The target is an endonuclease from Victivallales, possibly a single domain of the full protein. Its binding site is built mostly from loops, with a short helical stretch alongside, and mixes charged side chains with aromatic and aliphatic ones.

Target sequence: MRLLVYNIAYGTGCPGGEAKRLLTVHRYLRTSAFHFSQIVGLVYDLQPDVIGLVEADSGSWRTSGLSHPEKLAQLLSEEVLTVPKPDSKYGPTSFLSRMPYLKSQTNALLARSDSEEKKHYFPCGTKKLILERESDGITVFLVHLGLSRRVRVRQLDYLRELLPKGRPIVLAGDFNTFRGENAELAEFMRDTGLVNANTAHQATYPAWKPLKQLDYILVSPQVEVEHFEVIPVLYSDHLPLVADLKIAQ

The starting design is a helical minibinder of 92 residues: SLLERAMAIFEQIADEVDSNPELGFDEDDKSEVQEMQDNARDAWNRYKESGSPEDRDQVIEALYKYVKKLMELAEIPESAELMAVVQELIAQ

Predicted complex (target, then binder):
Amino acid sequence: MRLLVYNIAYGTGCPGGEAKRLLTVHRYLRTSAFHFSQIVGLVYDLQPDVIGLVEADSGSWRTSGLSHPEKLAQLLSEEVLTVPKPDSKYGPTSFLSRMPYLKSQTNALLARSDSEEKKHYFPCGTKKLILERESDGITVFLVHLGLSRRVRVRQLDYLRELLPKGRPIVLAGDFNTFRGENAELAEFMRDTGLVNANTAHQATYPAWKPLKQLDYILVSPQVEVEHFEVIPVLYSDHLPLVADLKIAQ
Amino acid sequence: SLLERAMAIFEQIADEVDSNPELGFDEDDKSEVQEMQDNARDAWNRYKESGSPEDRDQVIEALYKYVKKLMELAEIPESAELMAVVQELIAQ
């Protein structure tokens, strides 16, 4: 199974990328067809079986109604990668999910059409959506964790209870570990037995001058990592992660 | 300098965010914004002491992450100016 995990920054591009310019608020907020087409091209070249998108747009005035996950699935596979109808990443009860600009902000977990999606919500933080899908006998969880250590500790506690034990699982996404202290993540990994596929500890953020590892692919002992790569492209302010995964023998 | 201008705009925005109850953040949202503000100030203080290019890069990254987050949450007039200055710093 090839897994791609990518925070796509709502398709707004990368500072220091091909188009450097001063931005107004309106231009910063707009997705361009060019920036999104770069992401489409990358995904086409990689041919992933499962795609975890963080900071996607489900269709807004910003995109002229375009859903990034649906468009990506439509363009990339004659043997269809599907995305279930997305929810707001803030959850249904947050005031942020009701704001016109923010209500289309989502995450997406694209997989083959016969894979059922499960949705879970963190009890805390601004970003609550957790997505679960199975592919090739591996259960993939996609998360976008809170920016504060206090919120992130509580979110990791929720994951300790949510994640099945003794199963081939992957926990992936944007962990927002930007302050460089990762004691809570290290403890979580010890408690769950999850291991970082990024053994070289390559930085994933910011894309133009990588300083920090924010994006992770964590695997259970029942999953073997055959290949892992952080791809140095300037299509988002994050770098994409790709892993080739199989059930361990 | 351009970085000093960016920090001045940042402090103006941070004062408005901290003093404005109408932004409607819950305690978890407020905690996240506060931590980003603290990170930017910590990075700035390190850079003022060291003058190193590495510490300068940390200030730029911290300001970028903060203003990107604010532009996602609310339309604060000074956010567009801060983002423009930060993107110019990144281009250097």

Every structure and every statement about binding here comes from computation rather than experiment. Each mutant is built from and compared with the reference, the best design so far, which at first is the starting design. Mutations are always in the binder.

We begin with K68N, in helix 3, where the lysine forms salt bridges with target E55 and D237. The mutant is expected to be a much weaker binder, and it has no reliable modelled pose. A short, neutral asparagine probably cannot replace a long cation reaching between two acids.

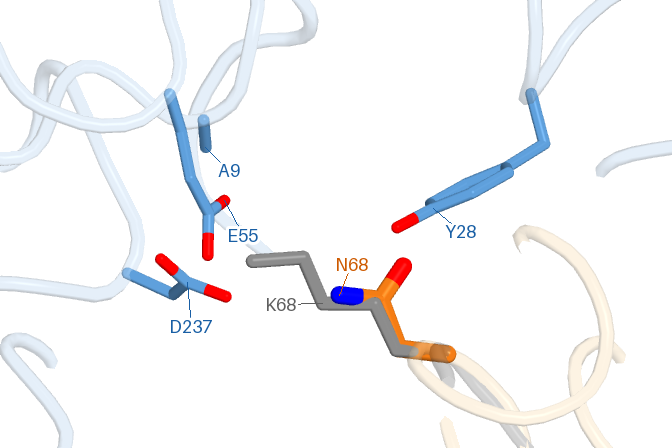
K68N overlaid on the reference pose near target A9, Y28, E55 and D237, with the old side chain gray, the new one orange and target residues blue. Here and below, any dashes link polar atoms that lie close in one sampled model; the text counts only contacts that most of the models share.

The next mutant pairs F25Y with K68R. F25 sits in a loop without steady target contact, while K68 bridges the two target acids. Together the mutations are predicted to be deleterious, and the binder's placement is uncertain. Arginine keeps the charge, so its broader head may fit less well than lysine's, although F25Y could also be responsible.

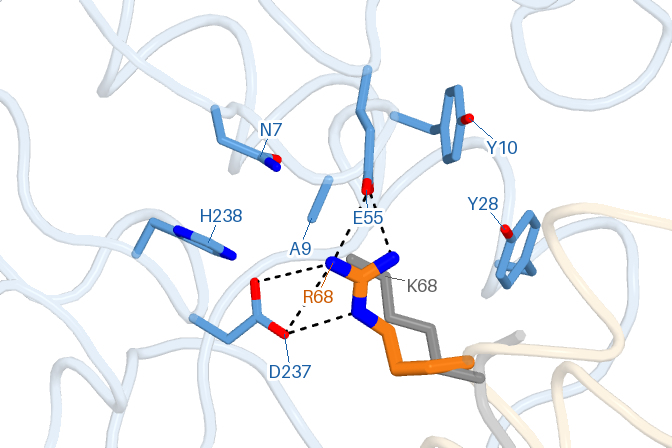
K68R among target Y10, Y28, E55, D237 and H238.

Now consider D57Q with K69M, both in helix 3. D57 forms a salt bridge with target K209, and K69 rests against target L147, close to the like charge of target K127. This combination is expected to reduce affinity sharply. No dependable pose emerges; losing the salt bridge is a plausible cost, but the methionine's effect cannot be separated from it.

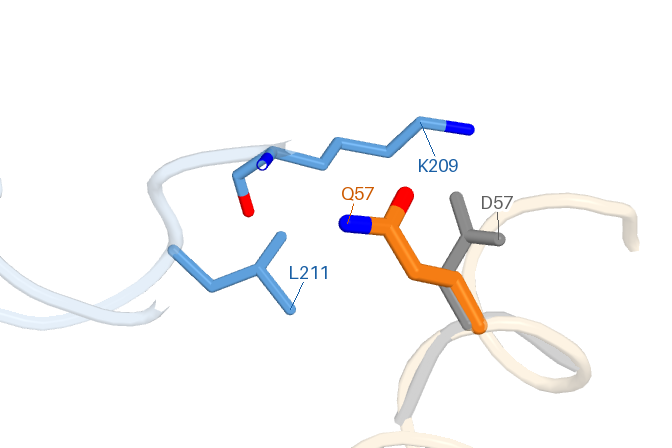
D57Q overlaid on the reference pose, beside target K209 and L211.

Q58V and I90R alter two helices at once. Q58, in helix 3, hydrogen-bonds to target K212, and I90, in helix 4, lies against target P15 and W208. The prediction is strongly deleterious, with no trustworthy arrangement of the complex. Valine cannot make the side-chain hydrogen bond, and arginine brings charge to a nonpolar patch, so either may contribute.

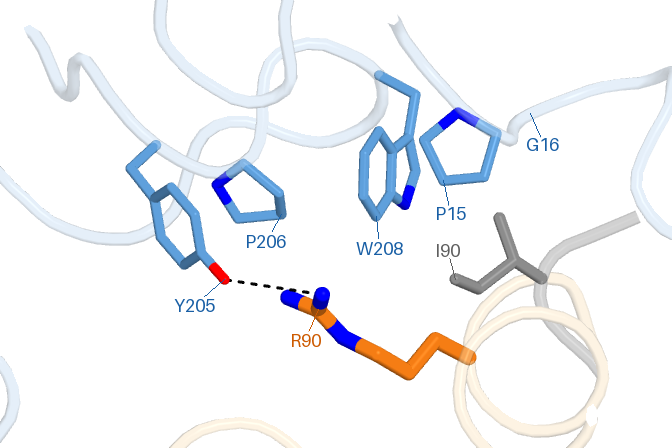
I90R with target P15, G16, Y205, P206 and W208.

E61A shortens a helix 3 glutamate that touches target Y205 and P206 and forms a salt bridge with target K212. The mutation is expected to enhance affinity, and this mutant becomes the reference. A61 still touches target P206, and binder A62 now meets target F178, although binder Y64 loses its hydrogen bond to target D237. A small side chain may let the helix settle against these rings, outweighing the lost ion pair.

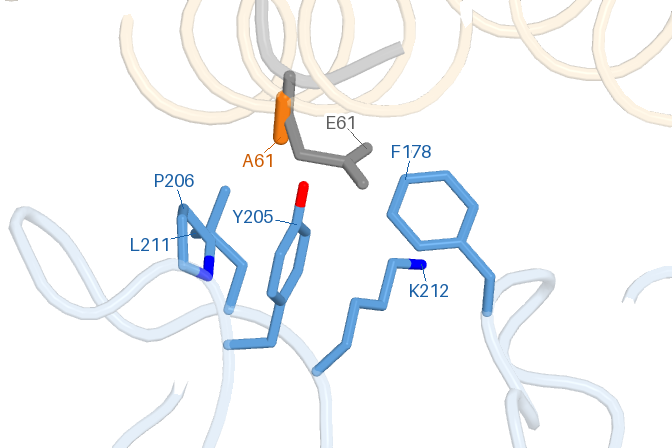
E61A with target F178, Y205, P206, L211 and K212.

Y64M and I90E change two residues that share target P15 and W208; Y64, in helix 3, also contacts target D237. A much weaker binder is expected, and its pose is unresolved. Removing an aromatic ring while adding an acid probably disrupts packing on this patch, though the share of each mutation is unknown.

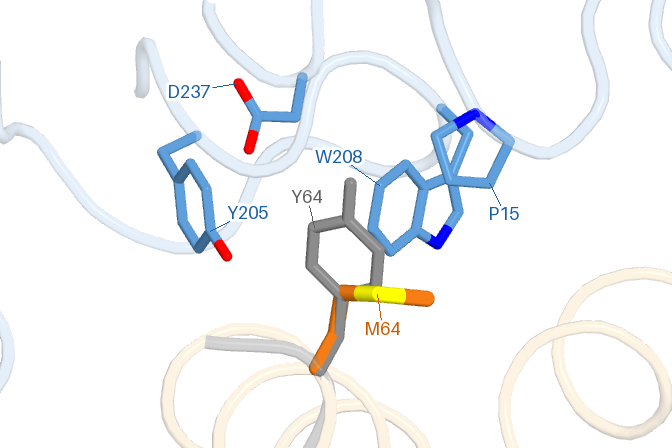
Y64M overlaid on the reference pose, near target P15, Y205, W208 and D237.

Next, K69N comes with E78G. K69 touches target L147 and lies near the positive target K127, whereas E78 is a loop residue with no lasting target contact. The pair is predicted to be strongly beneficial, and both mutations enter the reference. N69 keeps the leucine contact, and G78 remains off the interface. Binder D29 gains a hydrogen bond to target T126 and binder Q58 reaches target L211, while binder E32 loses its salt bridge with target K127.

Relief of charge repulsion is a reasonable explanation, but the glycine could also help by changing the loop. Recall that K69M removed the same charge in an unfavorable mutant, so neutralizing this position does not guarantee a gain.

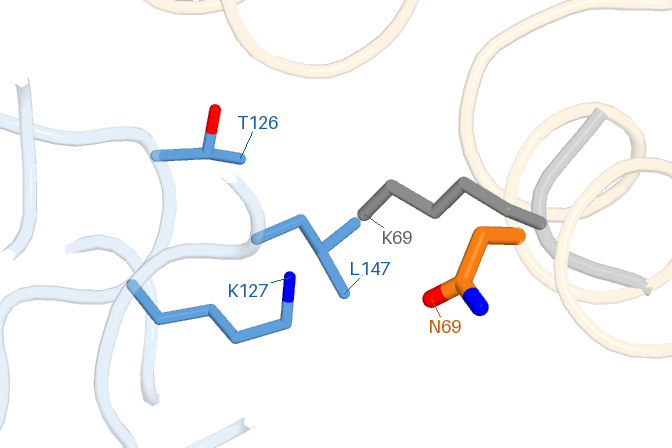
K69N beside target T126, K127 and L147.

Y64K with K68R changes neighboring turns of helix 3. In the current reference, Y64 lies against target P15 and W208 and again hydrogen-bonds to target D237, while K68 pairs with target E55. Affinity is expected to fall steeply, and the binder cannot be placed with confidence. Both positions have appeared only in unfavorable mutants, which suggests that the shapes of tyrosine and lysine matter and that positive charge near the acids is not enough.

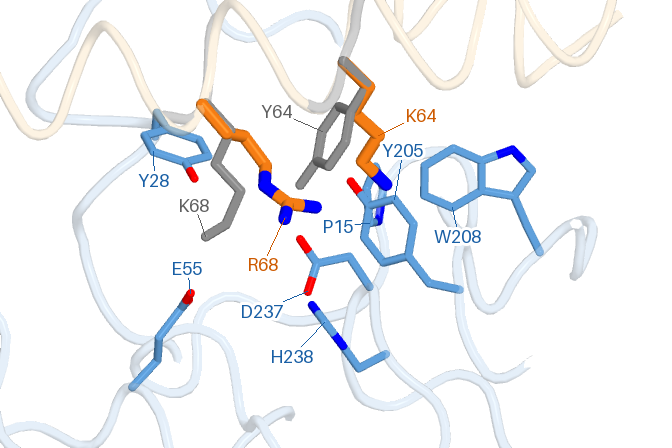
Y64K and K68R overlaid on the reference pose, with target P15, E55, Y205, W208 and D237.

E32L and E72L replace two acids with leucines. E32, in helix 2, hydrogen-bonds to target T126 and the backbone of target L147. E72, in helix 3, pairs with target K89 but also sits near the like charge of target E55. This mutant is expected to be a far weaker binder. L32 touches target L147 and L72 meets target Y10 and Y28, while binder D28 loses its salt bridge to target R154 and binder D29 its hydrogen bond to target T126. The new nonpolar contacts apparently do not repay the loss of this polar network.

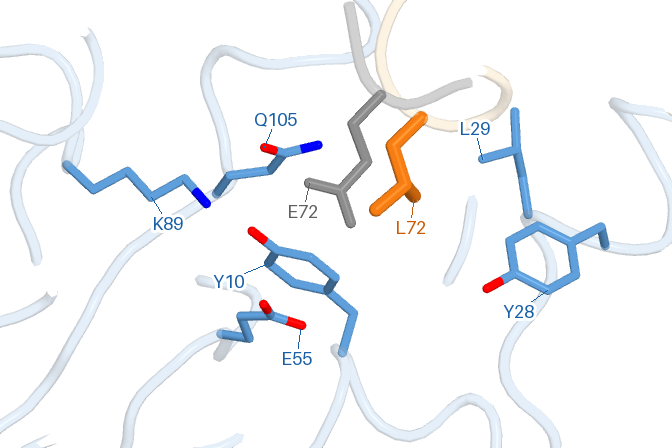
E72L among target Y10, Y28, E55 and K89.

E88Y changes a helix 4 residue that has no regular partner on the target. It is predicted to be neutral and is not carried forward. The tyrosine finds no steady partner either. Binder E72 loses its salt bridge with target K89, hinting that this pair contributes little.

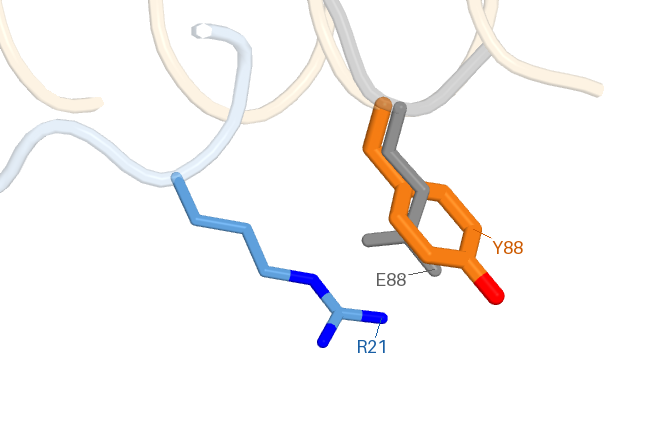
E88Y with target R21.

D57V removes the aspartate that touches and ion-pairs with target K209. The mutation is expected to reduce affinity. Valine contacts target K209 and L211, and binder Y64 gains a hydrogen bond to target Y28, but the salt bridge is gone. Charge pairing seems more valuable here than extra packing, which also fits the earlier mutant containing D57Q.

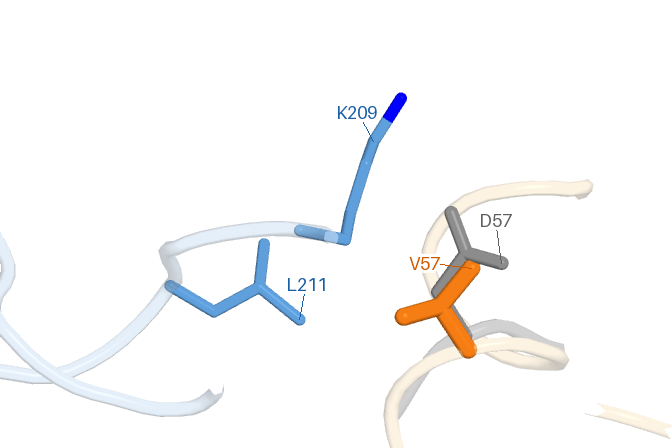
D57V beside target K209 and L211.

In K65F, the original helix 3 lysine hydrogen-bonds to target N176 and lies along target F178 and Y205. The mutant is expected to be a stronger binder and takes over as the reference. F65 gives up the hydrogen bond, keeps both aromatic neighbors and adds target L147, while binder Y64 now touches target Y205. A phenyl ring probably suits this largely hydrophobic pocket better than a charged amine, which is costly to remove from water.

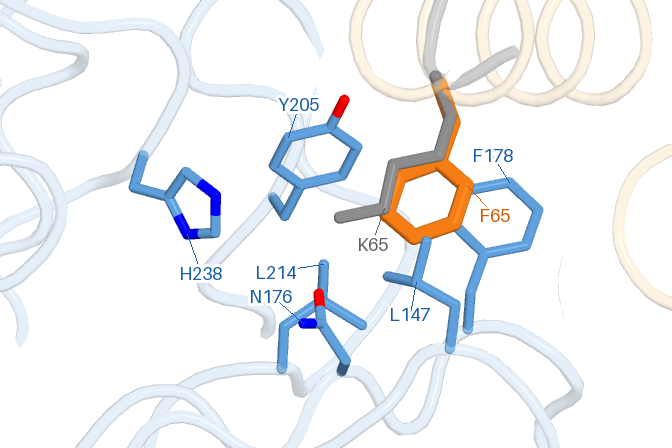
K65F among target L147, N176, F178, Y205 and L214.

D29Q changes a helix 2 aspartate that now only grazes target T126. Predicted affinity is essentially unchanged, so the reference stands. Glutamine brushes target L96 and T126, probably too lightly to matter.

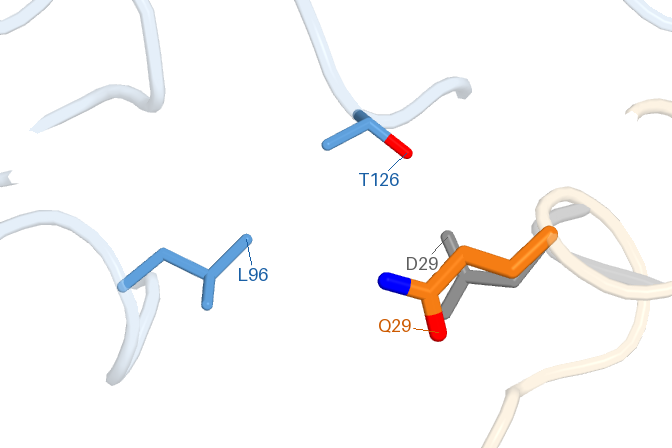
D29Q near target L96 and T126.

E32D shortens the glutamate that lies against target G146, L147, S148 and V151 and hydrogen-bonds to that leucine's backbone. The change is predicted to be neutral, and E32 stays. Aspartate preserves the backbone bond and adds hydrogen bonds to target S148. Either acid can apparently engage this loop in a way that leucine cannot.

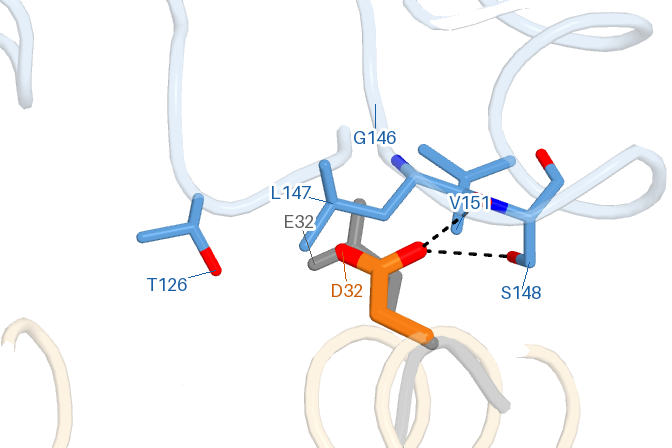
E32D with target T126, G146, L147, S148 and V151.

I90L swaps the isoleucine resting on target P15 and W208 for its isomer. A binder of similar strength is expected, and the reference keeps I90. Leucine makes the same contacts, suggesting that nonpolar bulk matters more here than branching.

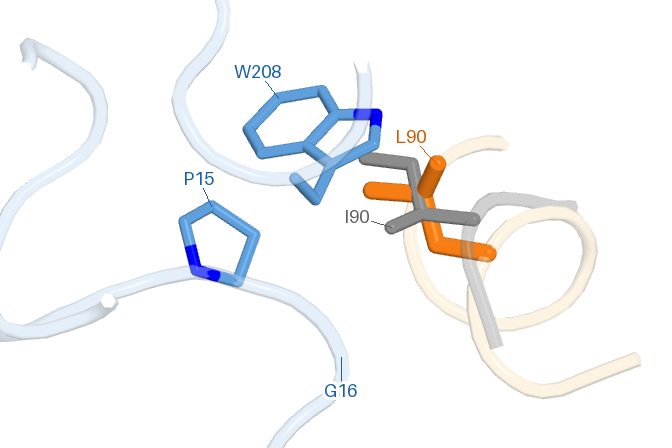
I90L beside target P15, G16 and W208.

The best design overall carries E61A, K65F, K69N and E78G. It is expected to be a much stronger binder than the starting design, and its interface is modelled with confidence.

Final sequence: SLLERAMAIFEQIADEVDSNPELGFDEDDKSEVQEMQDNARDAWNRYKESGSPEDRDQVIAALYFYVKNLMELAEIPGSAELMAVVQELIAQ

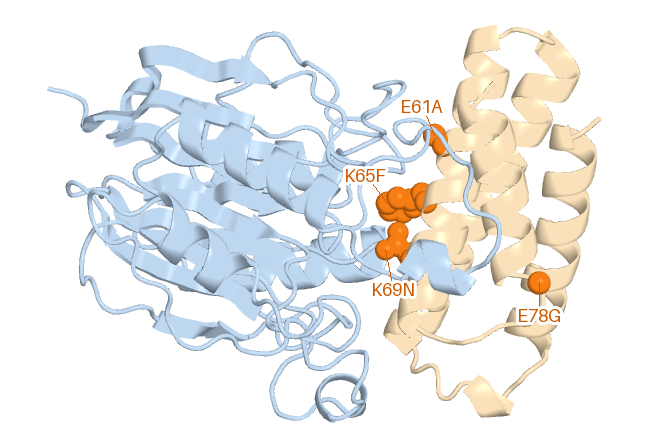
The whole final complex, with the target pale blue, the binder pale orange and side chains that differ from the start shown as orange spheres.

For this target, the predictions favor an interface centered on binder helix 3. They prefer a small residue at 61 against target P206, and phenylalanine at 65 among target L147, F178 and Y205. Around this core, they favor lysine at 68 for target E55 and D237, and aspartate at 57 for target K209. Tyrosine at 64 and a neutral asparagine at 69 also appear preferable, although that evidence comes from paired mutations, with N69 accompanied by G78.

On the flanks, the favored designs have either acid at binder position 32 to engage the target backbone, and isoleucine or leucine at 90 to cover target P15 and W208. Binder positions 29 and 88 tolerate the substitutions tried. The predictions argue against removing the salt bridges at 57 and 68, and, less certainly, against putting charge at 64 or 90 or trading the polar contacts at 32 for hydrophobic bulk.